# Recognition of TrkA by a Helical Minibinder

The target is the Trk system potassium uptake protein TrkA: MNVVIMGCGRVGARIASELDSEGHAVSVIDMEVNAFQLLPREFQGKRVSGNGVDRRIQLEAGIEAADVFMALANGDNRNAMAAQVAMHQHKVERVVARIFDPERAEVYRELGIEAVNPTTVVAQLALEAAFGTE

The starting binder has 76 residues: MTEKEYEEKLEELIDEYNEEFNEEADEIGDELYDVVKEDGKADSEKAKKIIERMIKFANDEGEVYREKKEEIEKER

The two are predicted to dock like this:
């Protein structure tokens, strides 16, 4: 599969590394040049320096051939904007965005984005670890 | 310029750009959230117009960042 990821923090770099090791074509976008240091040296994917909301940076990352776009930067609104550009300008069929605010995640899901809400997931996992079996 | 001077200029550009970007991005994002919650429908004409503004803003600001970064690269 062809995957474009915005955000090369710990989560983005881990996902990029795992997909690359499985033989997927991976492009990673980040504004911070030093952020790419989180990728392993054997990472064979593409590194794109720029603002991932920018349609031209998404094009440089190969968005026109992408099966998946993942917005994993630190800002909910930046992730949502990048996702909207990928969905509407480049017609990417599966668009994922990390949205920390649960109410915003719900809104973006209604707009067709696969919003992933770490707050709810981590809270559920922590409760399971402290009090339950699942 | 030295590599250190380049990195300092780039960090300054990123910080300044993100401060301005985030302020306007938050305003548009909050407007979209409010409209979708008020209407209870994501496909309203109001929401569509805000999404169009959001995409235009994203593209315009992307160009601004690229142009400023290119100016720094020319001095490297």
């Amino acid at each position: 599969m062809n995957v474009v990821i915005m955000g090369c923090g710990r989560v983005g770099a881990r996902i990029a590394s795992e997909l690359d090791s499985e033989g997927h074509a991976v492009s990673v976008i980040d504004m911070e040049v030093n952020a790419f240091q989180l990728l392993p040296r054997e990472f064979q994917g593409k590194r794109v320096s720029g603002n991932g909301v920018d349609r031209r940076i998404q094009l440089e990352a190969g968005i026109e051939a992408a099966d998946v776009f993942m917005a994993l930067a630190n800002g909910d609104n930046r992730n949502a904007m990048a996702a909207q550009v990928a969905m509407h300008q480049h017609k990417v069929e599966r668009v994922v965005a990390r949205i920390f605010d649960p109410e915003r995640a719900e809104v973006y899901r209604e707009l067709g984005i696969e919003a992933v809400n770490p707050t709810t997931v981590v809270a559920q996992l922590a409760l399971e670890a402290a009090f339950g079996t699942e | 310029m030295t590599e250190k001077e380049y990195e300092e200029k780039l960090e300054e550009l990123i910080d300044e750009y993100n401060e301005e970007f985030n302020e306007e991005a938050d305003e548009i994002g909050d407007e979209l959230y409010d409209v979708v919650k008020e209407d209870g429908k994501a496909d309203s004409e109001k929401a569509k117009k805000i999404i169009e503004r959001m995409i235009k803003f994203a593209n315009d600001e992307g160009e601004v960042y690229r142009e400023k970064k290119e100016e720094i690269e020319k001095e490297r």

The binder lays two helices across a site of mixed polarity. Target Met81 lies at the center, near Val53, Asn77 and Arg78. One flank of the site is formed by loops bearing Met31, Glu32, Val33, Asn51 and Asp54. On the other, a target helix presents Val107 and Leu111 among charged side chains.

All structures here are computed, and each statement about binding is a prediction from the modeled interface, not a measurement. Every design is made from and compared with the reference, the best design so far, which is initially the starting binder.

## 1. R66Y

Binder Arg66, in helix 2, forms a salt bridge with target Asp54 and lies against Ile57 and the similarly charged Arg56. With tyrosine in its place, predicted affinity is lower. The ring touches only Arg56, suggesting that the lost ion pair is worth more than any relief from repulsion. Arginine stays.

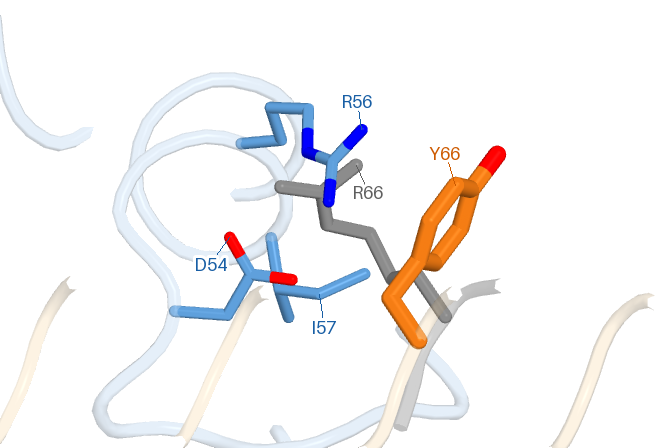
R66Y beside target Asp54, Arg56 and Ile57, with the old side chain gray, the new one orange and target residues blue. These views use one predicted model apiece and draw its polar contacts as dashes; the text goes by what most predictions agree on, which may be fewer bonds.

## 2. A25M

Binder Ala25, in helix 1, rests against target Met81. Methionine leaves predicted affinity about the same and is not adopted. It also reaches target Asn77 and Arg78, but binder Asn18 and Phe21 lose their contacts with Arg78, so the extra bulk may simply redistribute interactions.

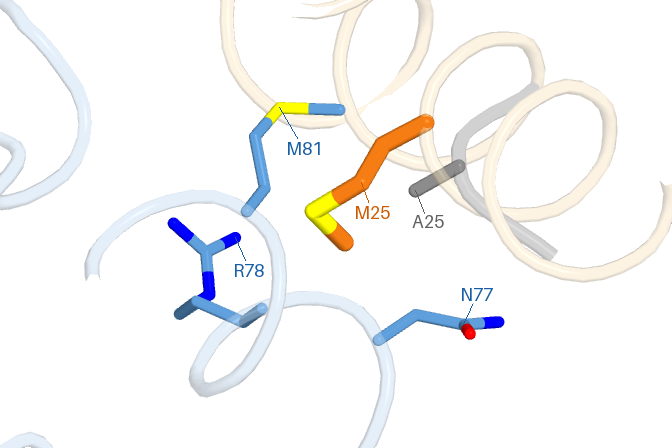
A25M with target Asn77, Arg78 and Met81.

## 3. F57M/K69L

In binder helix 2, Phe57 contacts target Met81, and Lys69 hydrogen-bonds to target Ser49. Replacing both is predicted to diminish binding, and the reference stands. Met57 still meets Met81, whereas Leu69 has no lasting partner. The missing ring, the missing hydrogen bond or both could be responsible.

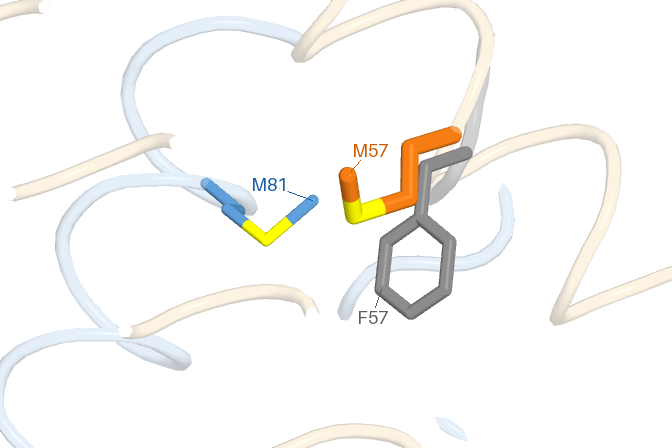
F57M next to target Met81.

## 4. F21I

The ring of binder Phe21, in helix 1, spans target Val53, Arg78 and Met81. Isoleucine is expected to make little difference and is not kept. It retains only Val53, while neighboring binder residues form new contacts with target Asn51 and Asn77, perhaps compensating for its shorter reach.

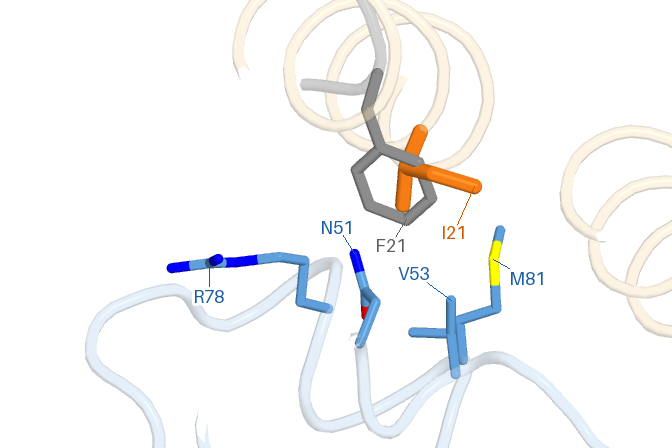
F21I among target Asn51, Val53, Arg78 and Met81.

## 5. E24Q

Binder Glu24, in helix 1, has no persistent contact with the target. Predicted affinity is essentially unchanged with glutamine, so the reference remains. The amide finds no partner either, consistent with a position outside the interface.

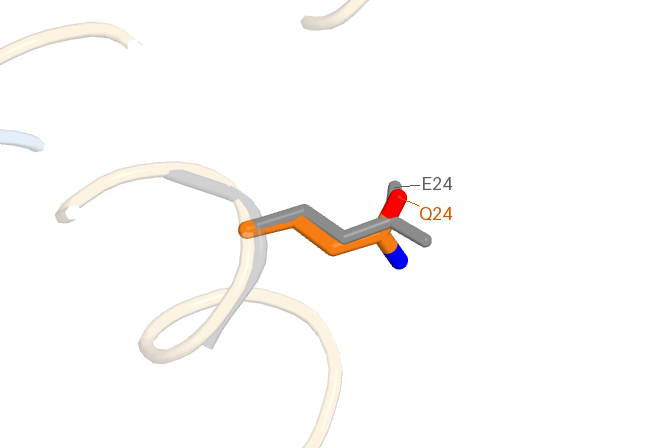
E24Q, with no target residue near enough to be drawn.

## 6. Y17W

Binder Tyr17, in helix 1, lies against target Met31 and hydrogen-bonds to Asn51. Tryptophan is predicted to boost binding greatly, and this design becomes the reference.

The indole covers target Asn51, Val53 and Arg78, while binder Phe21, Asn22 and Ala25 gain contacts with target Asn77. A broad aromatic face can pack against amide and guanidinium groups as well as aliphatic carbon. That wider coverage probably outweighs the loss of the tyrosine's hydrogen bond.

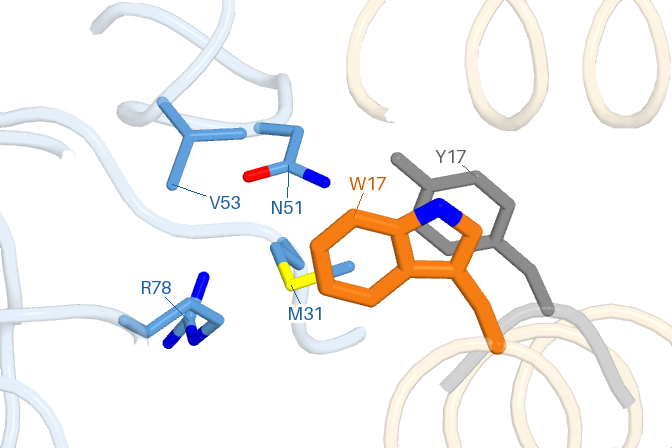
Y17W with target Met31, Asn51, Val53 and Arg78.

## 7. N22D

In the new reference, binder Asn22 hydrogen-bonds from helix 1 to target Asn77. Aspartate is expected to hurt binding and is set aside. It forms a salt bridge with target Arg78 instead, and binder Phe21 also loses touch with Asn77. The ion pair may not repay these losses and the cost of removing water from a carboxylate.

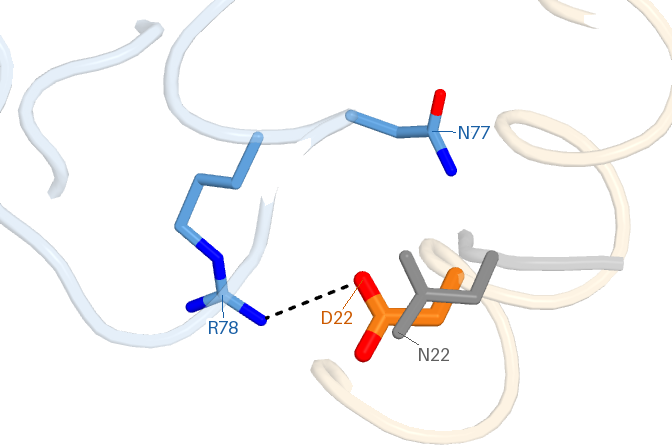
N22D near target Asn77 and Arg78.

## 8. I51M/F57V

Binder Ile51 contacts target His88 and Leu111, and Phe57, further along helix 2, meets target Met81. Predicted affinity is lower for the double substitution, which is dropped. Met51 keeps only Leu111, and Val57 still touches Met81. Thinner packing at either position could explain the result, as could valine's modest helix propensity.

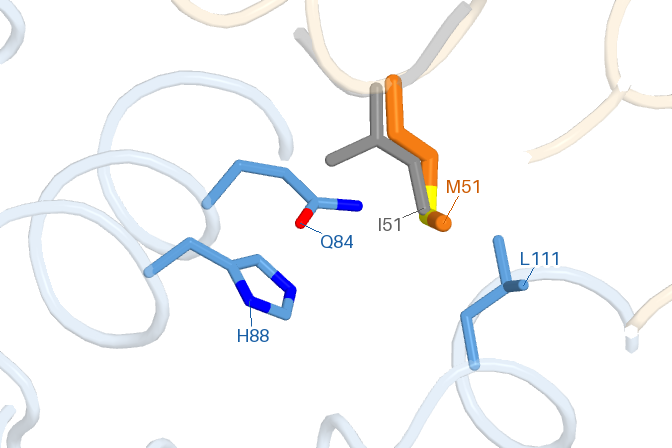
I51M with target Gln84, His88 and Leu111.

## 9. F57R

Here binder Phe57, which lies against target Met81, changes alone. Arginine is expected to reduce affinity sharply, so phenylalanine remains. Arg57 makes no stable target contact, and the hydrogen bond from binder Lys69 to target Ser49 also disappears. A charged group is probably a poor match for the nonpolar surface of methionine, which suits an aromatic ring.

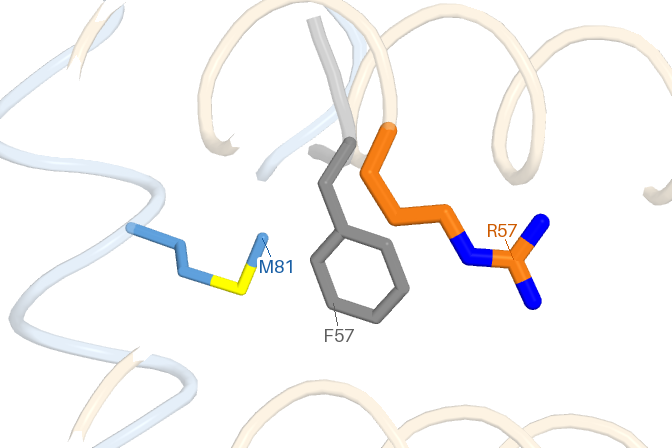
F57R beside target Met81.

## 10. F21P/I28Q

Binder Phe21 now contacts target Asn77, Arg78 and Met81, while Ile28, also in helix 1, has no regular partner. With both replaced, predicted affinity is far lower, and the reference is retained. The binder cannot be placed reliably on the target, so contacts offer no explanation. Proline lacks a backbone amide hydrogen and may disrupt the helix, although its effect is not separated from that of Gln28.

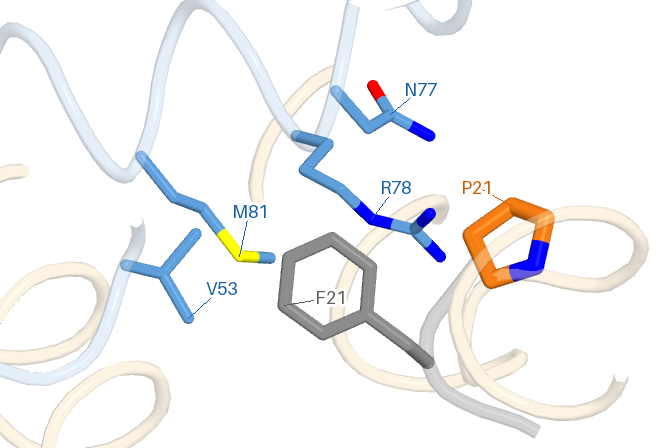
F21P with target Val53, Asn77, Arg78 and Met81.

## 11. L32F

Binder Leu32, in helix 1, sits against target Val107 and Leu111. Phenylalanine is predicted to diminish binding and is not carried forward. The ring keeps both partners and adds target Tyr108. However, binder Trp17 loses target Arg78, and binder Phe21 loses target Asn77 and Met81. Extra bulk here may shift the helix at the expense of contacts further along it.

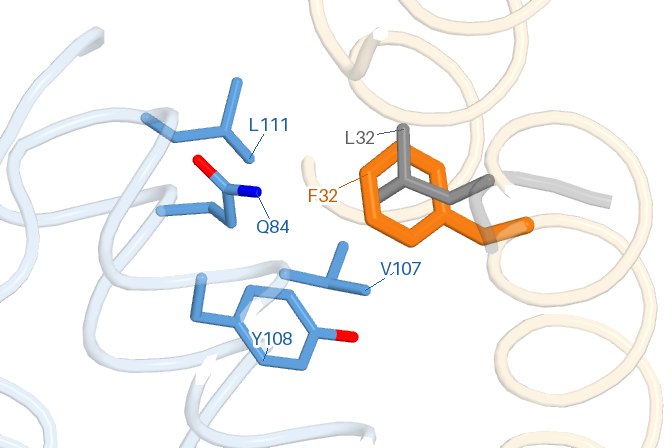
L32F among target Gln84, Val107, Tyr108 and Leu111.

## 12. V36R/G62N

Binder Val36, in helix 1, contacts target Val107, Glu110 and Leu111. Binder Gly62, in helix 2, just grazes target Asn51, Val53 and Asp54. The pair of substitutions is expected to hurt binding severely and is discarded. No dependable bound arrangement emerges. Arginine may spoil a largely nonpolar contact, or asparagine may not fit where glycine does, but neither cause is isolated.

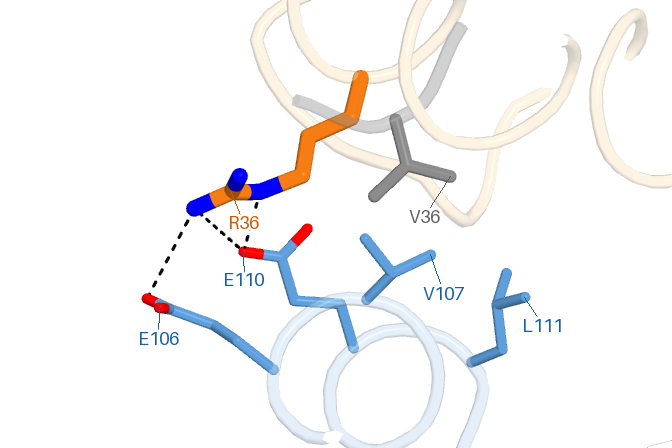
V36R with target Glu106, Val107, Glu110 and Leu111.

## 13. N18K/A42P

Binder Asn18, in helix 1, makes only marginal contact with target Arg78, as does binder loop residue Ala42 with target Glu110 and Leu111. Together the substitutions are expected to enhance affinity, and both join Trp17 in the reference.

Lys18 forms a salt bridge with target Glu32 and lies along Arg78 despite their like charges. Pro42 remains at the fringe of the interface, while binder Glu11 and Trp17 gain contacts with target Val33 and Met31, respectively. The ion pair is a plausible contributor, but proline may also help by stiffening the loop.

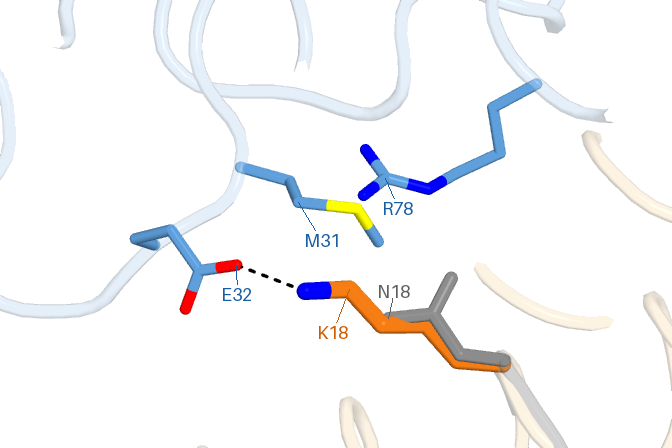
N18K near target Met31, Glu32 and Arg78.

## 14. A25G/G29A

In binder helix 1, Ala25 contacts target Asn77 and Met81, and Gly29 scarcely reaches target Arg104. Exchanging the two residues leaves predicted affinity similar, and the reference holds. Gly25 largely gives up its contacts, whereas Ala29 settles against Arg104, which also gains a salt bridge with binder Asp26. The effects may cancel, or each may be small.

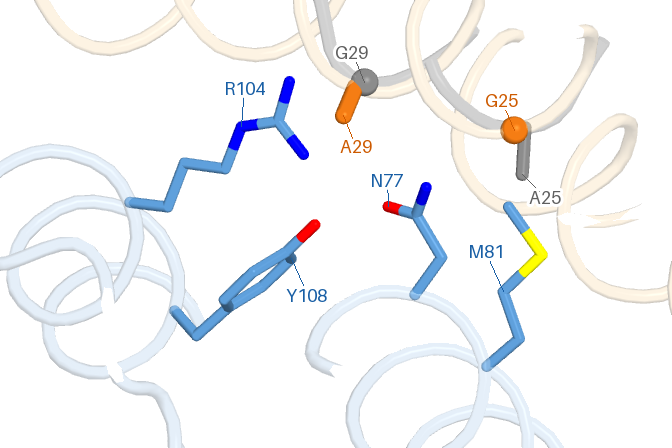
A25G/G29A with target Asn77, Met81, Arg104 and Tyr108.

## 15. G29A

Binder Gly29, which only brushes target Arg104, now changes alone. Alanine is expected neither to help nor to hurt appreciably and is not adopted. Its contact with Arg104 recurs, as does the salt bridge from binder Asp26. Comparison with design 14 suggests that neither methyl group, at 25 or 29, matters much.

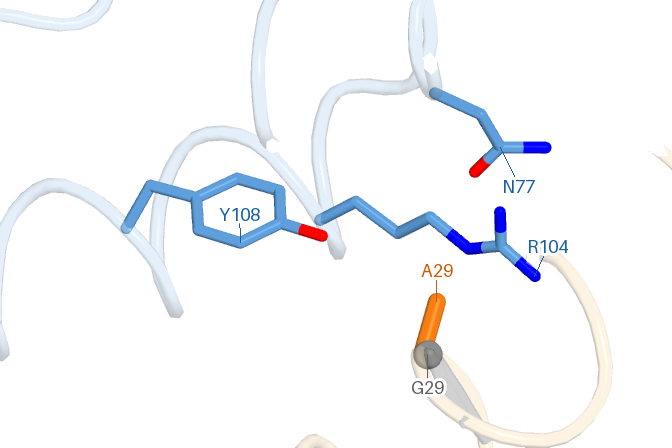
G29A beside target Asn77, Arg104 and Tyr108.

## 16. E11Q

Binder Glu11, early in helix 1, leans on target Val33. Predicted affinity stays about level with glutamine, and glutamate is retained. Gln11 only skims target Glu32 and Val33, suggesting that this peripheral contact contributes little.

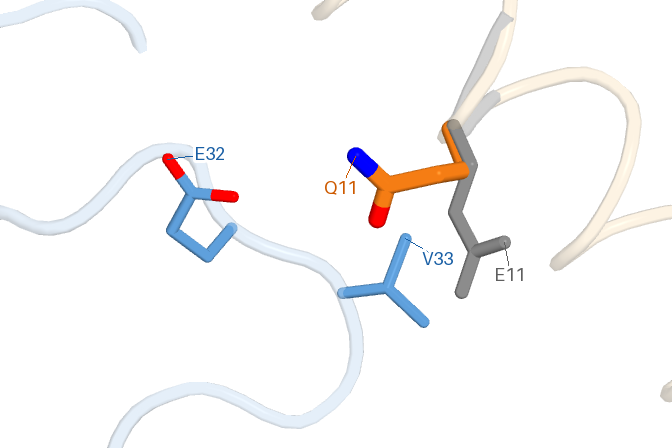
E11Q near target Glu32 and Val33.

## The final design and what TrkA favors

The best binder overall is design 13, which carries Y17W/N18K/A42P and has a far higher predicted affinity than the start: MTEKEYEEKLEELIDEWKEEFNEEADEIGDELYDVVKEDGKPDSEKAKKIIERMIKFANDEGEVYREKKEEIEKER

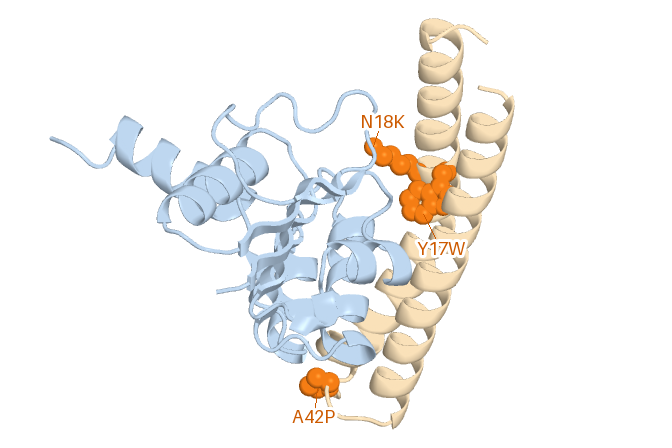
The final complex, with the target pale blue, the binder pale orange and side chains that differ from the start as orange spheres.

The predictions most clearly favor tryptophan at binder position 17, spread over target Met31, Asn51, Val53 and Arg78. They also favor Phe57 against target Met81, and the combination of binder Pro42 with Lys18, which pairs with target Glu32. Binder Leu32 and Val36 provide aliphatic packing on target Val107 and Leu111, and leucine is preferred to phenylalanine at 32. Among polar contacts, the predictions favor a neutral amide at binder position 22 for target Asn77 and arginine at 66 for target Asp54.

Binder positions 11, 24, 25 and 29 tolerate the substitutions tried, and 21 accepts isoleucine in the starting binder. The predictions argue against arginine at 57, aspartate at 22 and tyrosine at 66. On the weaker evidence of paired substitutions, they also discourage proline within helix 1, arginine at 36 and added bulk at 62. Throughout, a new contact is best weighed against those it displaces.